# Reshaping a nanobody's interface with SpoVG

The nanobody covers a face of putative septation protein SpoVG, from Acholeplasmataceae, built from strands, loops and part of a helix. Hydrophobic side chains lie among several arginines and a few acidic residues.

Target sequence: MKVTDVKVRKINGESRLRGVSSITFENQFVVNDIRIIEGERGIFIAMPSRKTSKGNFRDIAHPINSETRQIIENCIKTKYQDLLDNPPQEEDFSQNSEN

Starting nanobody: QVQLVESGGGLVQAGGSLRLSCAASGRTGSIRLMGWYRQAPGKQRELVAAIFSDGYISYGDFVKGRFTISRGNAKNTVYLQMNSLSVEDTAVYYCAAISLDINDDDPDKDKVEEYWGQGTQVTVSS

Co-folded model of the target and the binder:
Amino acid sequence: MKVTDVKVRKINGESRLRGVSSITFENQFVVNDIRIIEGERGIFIAMPSRKTSKGNFRDIAHPINSETRQIIENCIKTKYQDLLDNPPQEEDFSQNSEN
Amino acid sequence: QVQLVESGGGLVQAGGSLRLSCAASGRTGSIRLMGWYRQAPGKQRELVAAIFSDGYISYGDFVKGRFTISRGNAKNTVYLQMNSLSVEDTAVYYCAAISLDINDDDPDKDKVEEYWGQGTQVTVSS
């Protein structure tokens, strides 16, 4: 199963949450809301989850073998690092002001 | 808040075994990951083993099948069974947890916290 697109949106804040990602497989299936978390020794990738009625969390989509998990993690980490190295420019609304 | 308390460290001869325990208390319902890290003198802290709330387990490369992480039925305790210990395993072993309290309306507003125990010393003598 091949990853065919990776999108990352950076999140700036006080928490260790650094971004949210989506991954497209085979140009056919997307998984949204993958979390990028900064831990003590680097970036963790958390699969999308929902809170159960008992207050625990259950992943709603996840890899079932280590090879696939490593592919997903590497793709997301690479894209996240690229955004850190090449930040997108913010739109400057002051240039759109009327005189 | 979450508190983590480790136990089970100590002195053991090479080739021996130890079992570490970590109990989480407080607001534990949002814990997504619990695990073990270690730090030897003069070295960086490194992953030993982690278990996600859905049961996925990751091990550090140096473990090579010697250690096993497990979770108690009460869900707030993790264990690290360490077998075939060598002097290279001498370190302070830390329990860690990551909580993720998701926001159903806006993932940007998720709350993520990282918690650490005080550490337990494991010393392997030859």
């Amino acid at each position: 199963m091949k990853v065919t697109d990776v999108k990352v949106r950076k999140i700036n804040g006080e928490s260790r949450l650094r971004g949210v990602s989506s991954i497209t497989f085979e140009n056919q299936f997307v998984v949204n809301d993958i979390r990028i978390i900064e831990g003590e020794r680097g970036i963790f990738i958390a699969m999308p989850s929902r809170k159960t009625s008992k207050g625990n969390f259950r992943d709603i989509a996840h890899p079932i073998n280590s090879e696939t998990r490593q592919i997903i993690e590497n793709c997301i980490k690479t894209k996240y690092q690229d955004l850190l190295d090449n930040p997108p420019q913010e739109e400057d609304f002051s240039q759109n002001s009327e005189n | 808040q979450v508190q983590l308390v480790e136990s089970g460290g100590g002195l053991v001869q090479a080739g021996g075994s130890l079992r570490l325990s970590c109990a989480a208390s407080g607001r534990t319902g949002s814990i997504r990951l619990m695990g073990w890290y270690r730090q030897a003198p003069g070295k960086q802290r490194e992953l030993v083993a982690a278990i996600f709330s859905d049961g996925y387990i990751s091990y550090g490369d140096f473990v090579k099948g010697r250690f096993t992480i497990s979770r108690g039925n009460a869900k707030n305790t993790v264990y690290l069974q360490m077998n075939s210990l060598s002097v290279e395993d001498t370190a302070v072993y830390y329990c860690a947890a990551i909580s993720l309290d998701i926001n159903d309306d806006d993932p940007d507003k998720d709350k993520v916290e990282e918690y650490w125990g005080q550490g337990t010393q494991v010393t392997v003598s030859s």

Numbering runs sequentially along each chain, without an antibody scheme. Initially, CDR1 lies against target Phe44 and Phe57, CDR2 meets Asp59 and Arg69, and CDR3 reaches Arg9, Arg16 and Arg35. The framework touches the target's Glu40–Arg41 loop.

Every structure and shift in binding here is a computer prediction, with nothing measured. Each mutant is made from, and compared with, the best design so far, called the template.

## 1. Phe52Ile and Asp54Tyr

With Phe52Ile and Asp54Tyr in CDR2, computed binding goes up. Position 52 trades packing on target Arg69 for Phe44. Asp54 sits near the like-charged target Asp59, whereas Tyr54 packs against Met47, His62, Pro63 and Arg69 and hydrogen-bonds to Arg69, Glu73 and the Ile45 backbone. Replacing repulsion with packing plausibly helps, though neither change is isolated. Both enter the template.

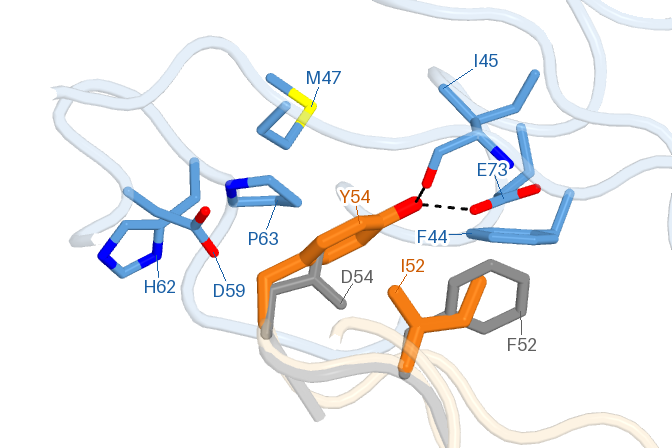
Phe52Ile and Asp54Tyr, with the old binder overlaid on the new pose, old side chains gray, new ones orange, and target residues including Phe44, Met47, Asp59 and His62 blue. Only one of the repeated predictions is pictured each time, with dashes for its possible hydrogen bonds; a bond that most other predictions lack is treated as absent in the text.

## 2. Arg32Thr and Ile102Trp

Pairing Arg32Thr in CDR1 with Ile102Trp in CDR3 sends computed binding sharply down. In the template, Arg32 hydrogen-bonds to target Ser49 and forms a salt bridge with Asp59, while Ile102 rests against target Arg35 and Phe57. The mutant cannot be placed reliably, so lost polar bonds and tryptophan's bulk are only possible causes.

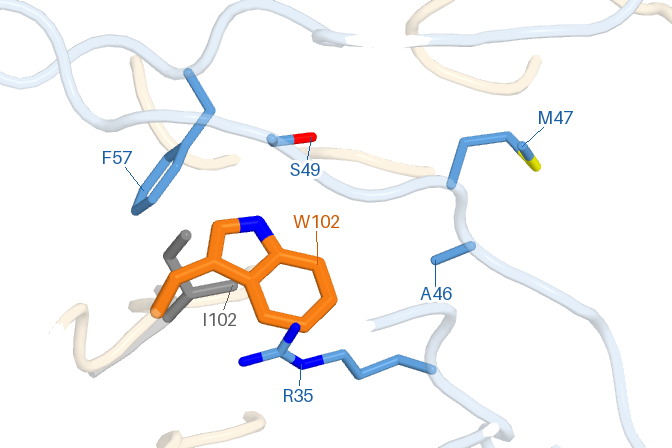
Ile102Trp beside target Arg35, Met47 and Phe57.

## 3. Ser30Gly

Computed binding goes down with Ser30Gly in CDR1. Serine leans on target Phe57, which glycine only grazes, and framework Tyr37 also loses contact with target Arg41. Removing even a small side chain may cost packing and loosen the loop, so Ser30 stays.

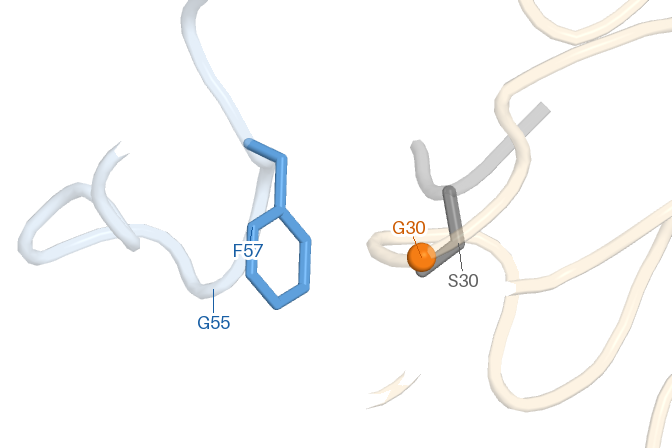
Ser30Gly near target Gly55 and Phe57.

## 4. Ile102Val

Ile102Val in CDR3 leaves computed binding essentially unchanged. Valine is one carbon smaller but still meets target Arg35 and Phe57, suggesting that the extra carbon adds little. The template keeps isoleucine.

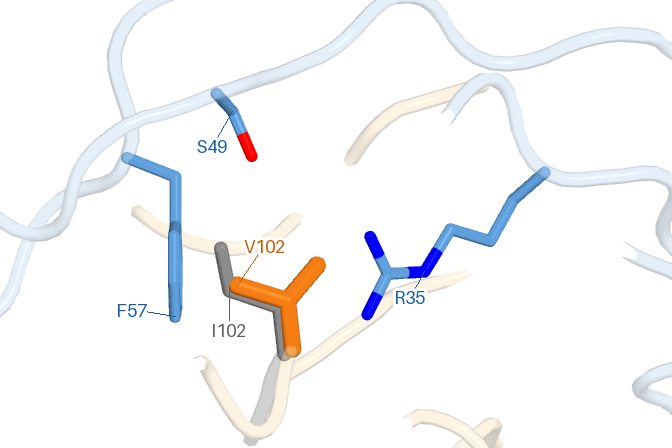
Ile102Val with target Arg35, Ser49 and Phe57.

## 5. Tyr54Leu

Tyr54Leu in CDR2 brings computed binding down steeply, leaving no dependable pose. Leucine lacks the flat ring and hydroxyl that tyrosine presents to the target patch around Met47, His62, Pro63 and Glu73. Hydrophobicity alone seems insufficient here. The lost contacts do not fully explain the severity, however, since the starting design docks with aspartate at this position.

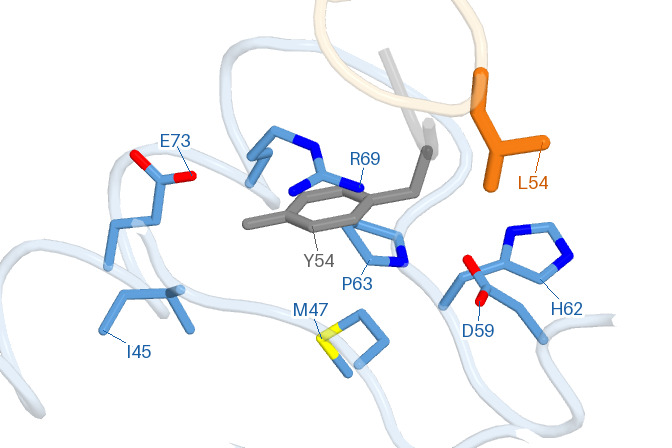
Tyr54Leu among target Met47, His62, Pro63, Arg69 and Glu73.

## 6. Asp110Arg

After Asp110Arg in CDR3, computed binding falls a long way. Aspartate packs against target Leu17 and forms a salt bridge with Arg35. The mutant's placement is uncertain, but reversing the charge probably turns that attraction into repulsion.

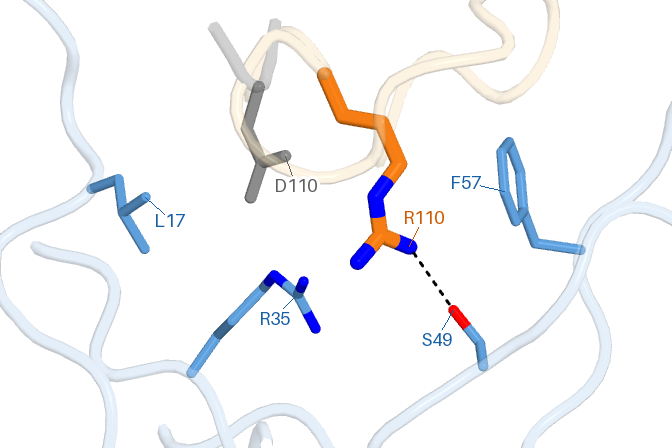
Asp110Arg near target Leu17 and Arg35.

## 7. Tyr56Gln and Val112Ala

Tyr56Gln in CDR2 and Val112Ala in CDR3 together raise computed binding. Tyr56 lies against target Arg69, Gln70 and Glu73, while glutamine merely brushes Ser66 and Arg69. Ala112 keeps valine's contacts with target Arg16 and Ile37, adds Leu17, and makes backbone hydrogen bonds to Ser15 and Arg16. The smaller side chain may let the two main chains approach. Both changes are carried forward.

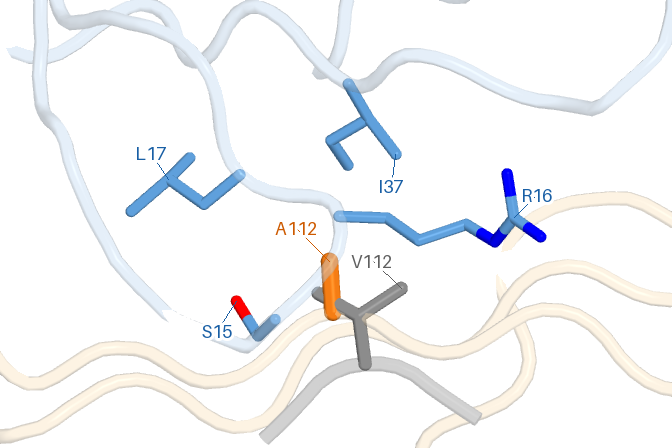
Val112Ala with target Ser15, Arg16, Leu17 and Ile37.

## 8. Leu100Gln and Ile102Trp

Two CDR3 changes, Leu100Gln and Ile102Trp, drive computed binding far down, and no credible pose emerges. The template's Leu100 covers target Arg35 and Ile37, a role that polar glutamine may fill poorly. Both mutants carrying Trp102 lose heavily, hinting at crowding near target Arg35 and Phe57, but neither tests it alone.

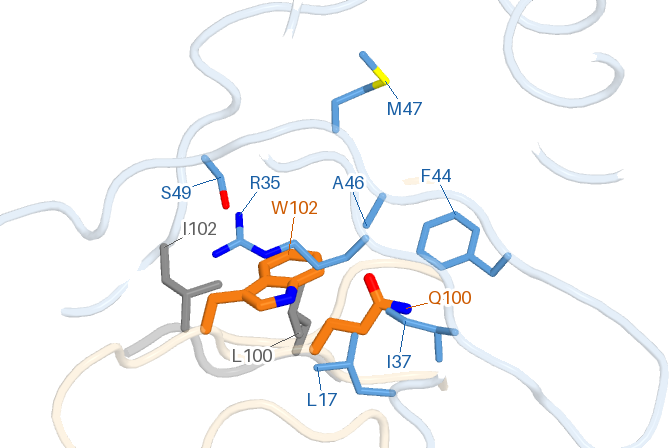
Leu100Gln and Ile102Trp overlaid on the template's pose, near target Arg35, Ile37, Phe44 and Met47.

## 9. Ala112Val

Reversing the earlier CDR3 change with Ala112Val lowers computed binding greatly. Valine still touches target Arg16 and Ile37, but loses Leu17 and the backbone hydrogen bonds to Ser15 and Arg16. Binder Ile98 also parts from target Ile37. This mutant isolates alanine's value and supports the idea that a branched side chain holds the backbones apart.

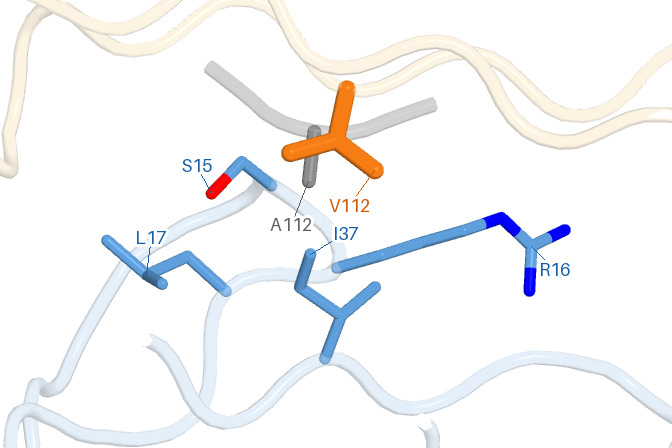
Ala112Val against target Ser15, Arg16, Leu17 and Ile37.

## 10. Ile98Val and Asp101Asn

Computed binding drops heavily when CDR3 takes Ile98Val and Asp101Asn. In the template, Ile98 spans target Ile37 and Phe44, while Asp101 only skims target Phe57. Shortening the former could weaken hydrophobic packing, and neutralizing the latter could alter the loop. Without a trustworthy pose, so large a loss from such conservative changes remains unexplained.

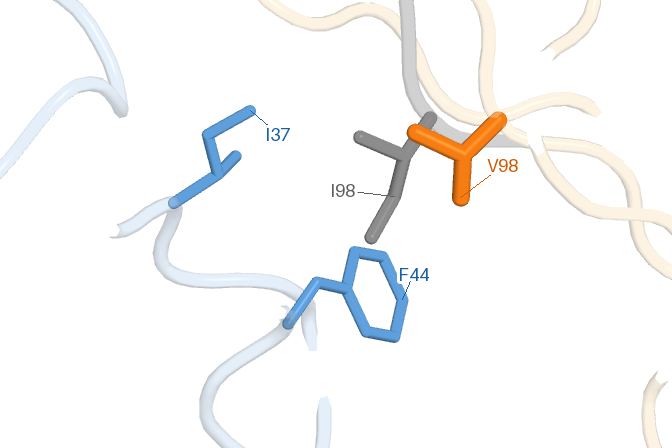
Ile98Val beside target Ile37 and Phe44.

## 11. Ile98Leu and Ile102Val

With Ile98Leu and Ile102Val in CDR3, computed binding goes down. Leu98 keeps target Phe44 but loses Ile37, while Val102 preserves the contacts with target Arg35 and Phe57. Because Ile102Val alone is neutral on an earlier template, leucine's different branching is the likelier cause.

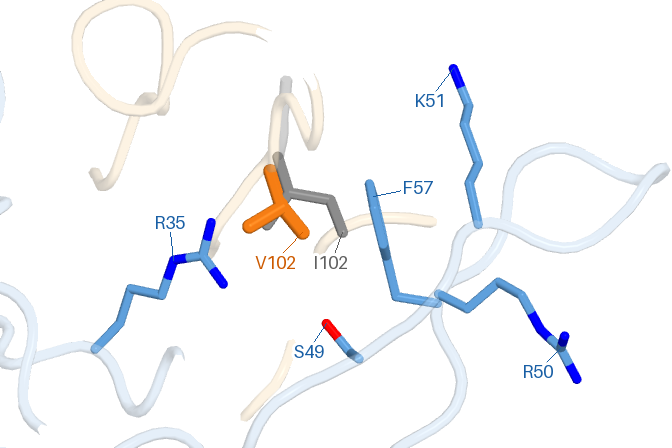
Ile102Val among target Arg35, Arg50, Lys51 and Phe57.

## 12. Leu33Ile and Asp110Trp

Leu33Ile in CDR1 plus Asp110Trp in CDR3 produces a large fall in computed binding, with no reliable bound arrangement. Tryptophan cannot reproduce aspartate's salt bridge to target Arg35, and isoleucine may fit target Phe44 differently from leucine. The result echoes Asp110Arg, although either change could contribute.

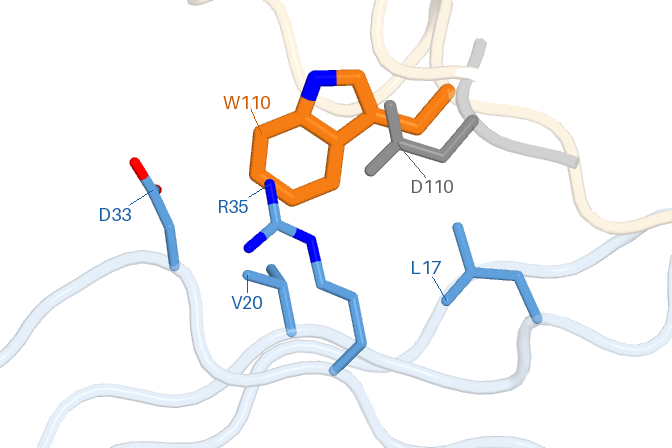
Asp110Trp near target Leu17, Val20, Asp33 and Arg35.

## 13. Leu100Gly and Glu114Ala

Trimming CDR3 with Leu100Gly and Glu114Ala takes computed binding far down and leaves the pose unresolved. Glycine has no side chain to lay against target Arg35 and Ile37. The template's Glu114 forms a salt bridge with target Arg16 and a hydrogen bond to the Glu40 backbone, neither of which a methyl group can supply. Both losses may matter.

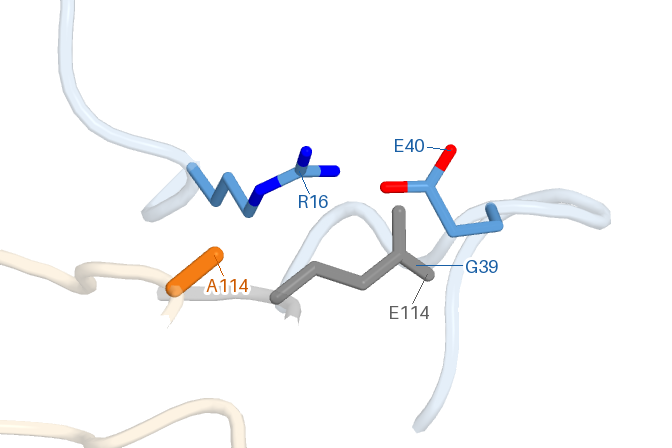
Glu114Ala with target Arg16, Gly39 and Glu40.

## 14. Arg32Asn and Glu114Asp

The mutant carrying Arg32Asn in CDR1 and Glu114Asp in CDR3 shows much lower computed binding and cannot be docked convincingly. Asparagine may fall short of arginine's contacts with target Phe44, Ser49 and Phe57. Aspartate keeps glutamate's charge but may not reach both target Arg16 and the Glu40 backbone. Side-chain length could matter at either position.

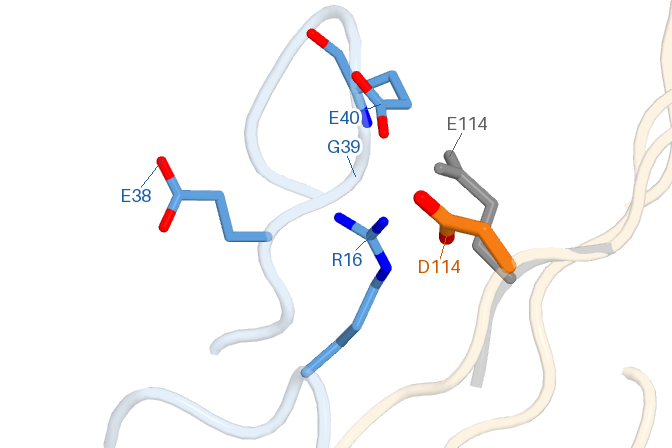
Glu114Asp overlaid on the template's pose, beside target Arg16, Glu38, Gly39 and Glu40.

## 15. Tyr54Ser and Asp110Gln

Combining Tyr54Ser in CDR2 with Asp110Gln in CDR3 cuts computed binding severely. In this template, Tyr54 packs against target Asp59 and His62 and hydrogen-bonds to Arg69. Serine offers much less surface, and neutral Gln110 cannot form a salt bridge with target Arg35. The pose is uncertain, and the two effects cannot be separated.

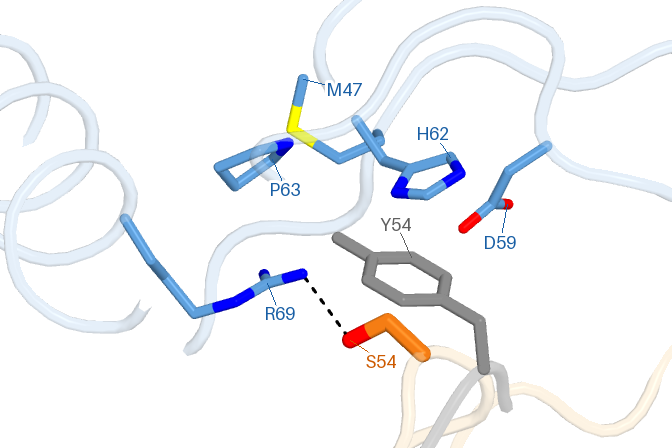
Tyr54Ser near target Asp59, His62 and Arg69.

## 16. Leu33Gly and Tyr54Thr

Computed binding declines with Leu33Gly in CDR1 and Tyr54Thr in CDR2. Gly33 gives up target Phe44 and finds no steady partner. Thr54 retains target Asp59 but loses His62 and Arg69, and framework Arg45 loses its backbone hydrogen bond to target Arg41. The modelled complex survives, with sparser packing that probably accounts for the decline.

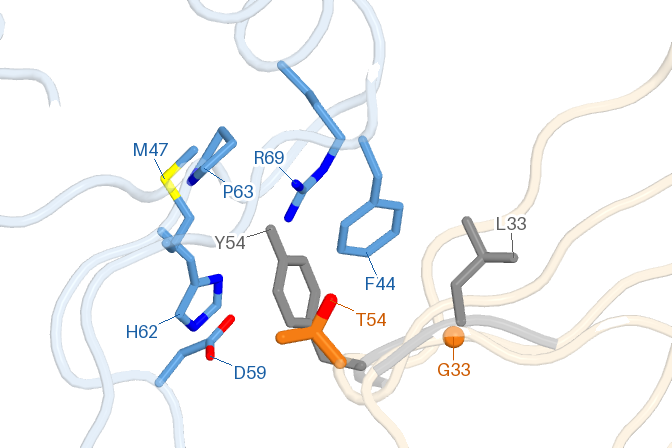
Leu33Gly and Tyr54Thr with target Phe44, Asp59, His62 and Arg69.

## 17. Tyr54Phe and Glu114Arg

Tyr54Phe in CDR2 and Glu114Arg in CDR3 push computed binding sharply down. Phe54 packs against target Met47, His62 and Arg69, but the hydrogen bond to Arg69 is gone. Arg114 gains a salt bridge with target Glu40 while placing positive charge beside Arg16, glutamate's former partner. Framework contacts around target Arg41 also shift. The new bridge apparently cannot offset these combined costs.

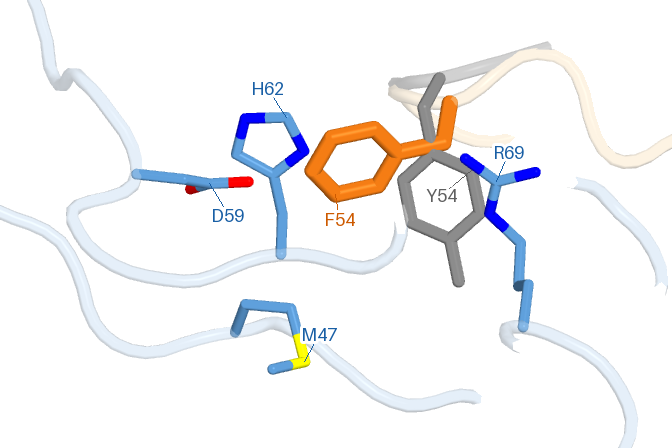
Tyr54Phe, with the old binder overlaid on the new pose, near target Met47, Asp59, His62 and Arg69.

## 18. Gln56Tyr

Reversing the earlier CDR2 change with Gln56Tyr raises computed binding greatly. Where glutamine hardly reaches the target helix, tyrosine packs against Ser66 and Arg69 and hydrogen-bonds to Arg69. Binder Ser53 regains a hydrogen bond to target Asp59, and Tyr54 again meets target Met47, suggesting that the whole loop sits better. The gain in mutant 7 thus appears to come from Ala112, despite Gln56. Tyr56 is kept.

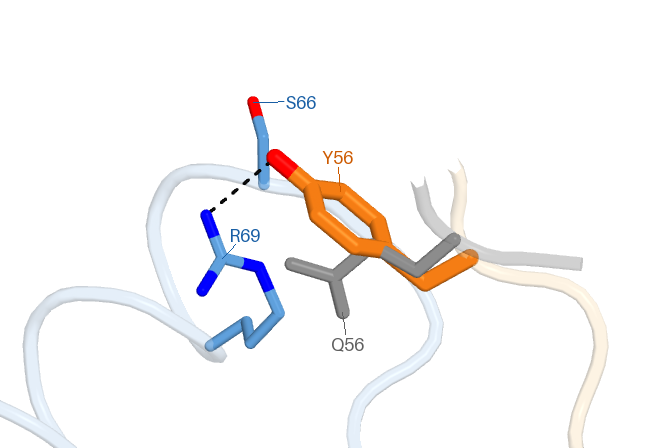
Gln56Tyr beside target Ser66 and Arg69.

## What SpoVG wants from a binder

Mutant 18 is the best design overall. It differs from the start by Phe52Ile, Asp54Tyr and Val112Ala, and has far higher computed binding and a confidently predicted interface.

Final nanobody: QVQLVESGGGLVQAGGSLRLSCAASGRTGSIRLMGWYRQAPGKQRELVAAIISYGYISYGDFVKGRFTISRGNAKNTVYLQMNSLSVEDTAVYYCAAISLDINDDDPDKDKAEEYWGQGTQVTVSS

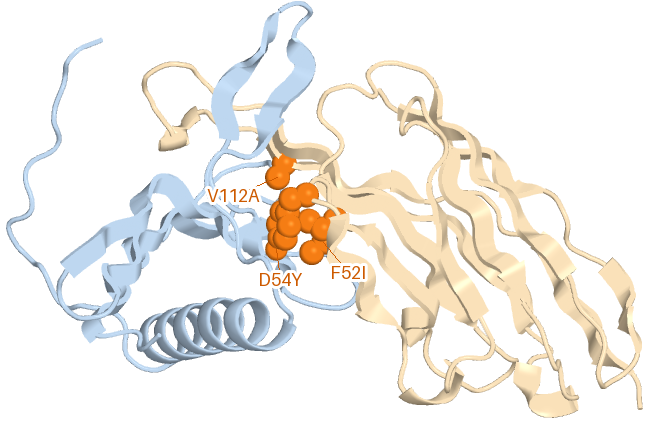
The final complex, with SpoVG pale blue, the nanobody pale orange, and the Phe52Ile, Asp54Tyr and Val112Ala side chains as orange spheres.

In CDR2, the predictions favor two tyrosines: Tyr54 against target Met47, Asp59, His62 and Pro63, and Tyr56 against the helix. In CDR3, they favor a small alanine at 112, whose backbone can bond with target Ser15 and Arg16.

They also favor acidic side chains opposite target arginines, with Asp110 facing Arg35 and Glu114 facing Arg16. Aliphatic binder residues at 33, 52, 98 and 100 cover the patch around target Ile37 and Phe44, while the binder's long Arg32 reaches Ser49 and Phe57. Of these positions, only 110 is changed alone, so the others are less certain. Position 102 accepts isoleucine or valine.

The predictions argue against reversing the acidic charges, shrinking either tyrosine, or placing valine at 112 or glycine at 30. More tentatively, they discourage tryptophan at 102 and trimming or reshaping the hydrophobic side chains at 98 and 100.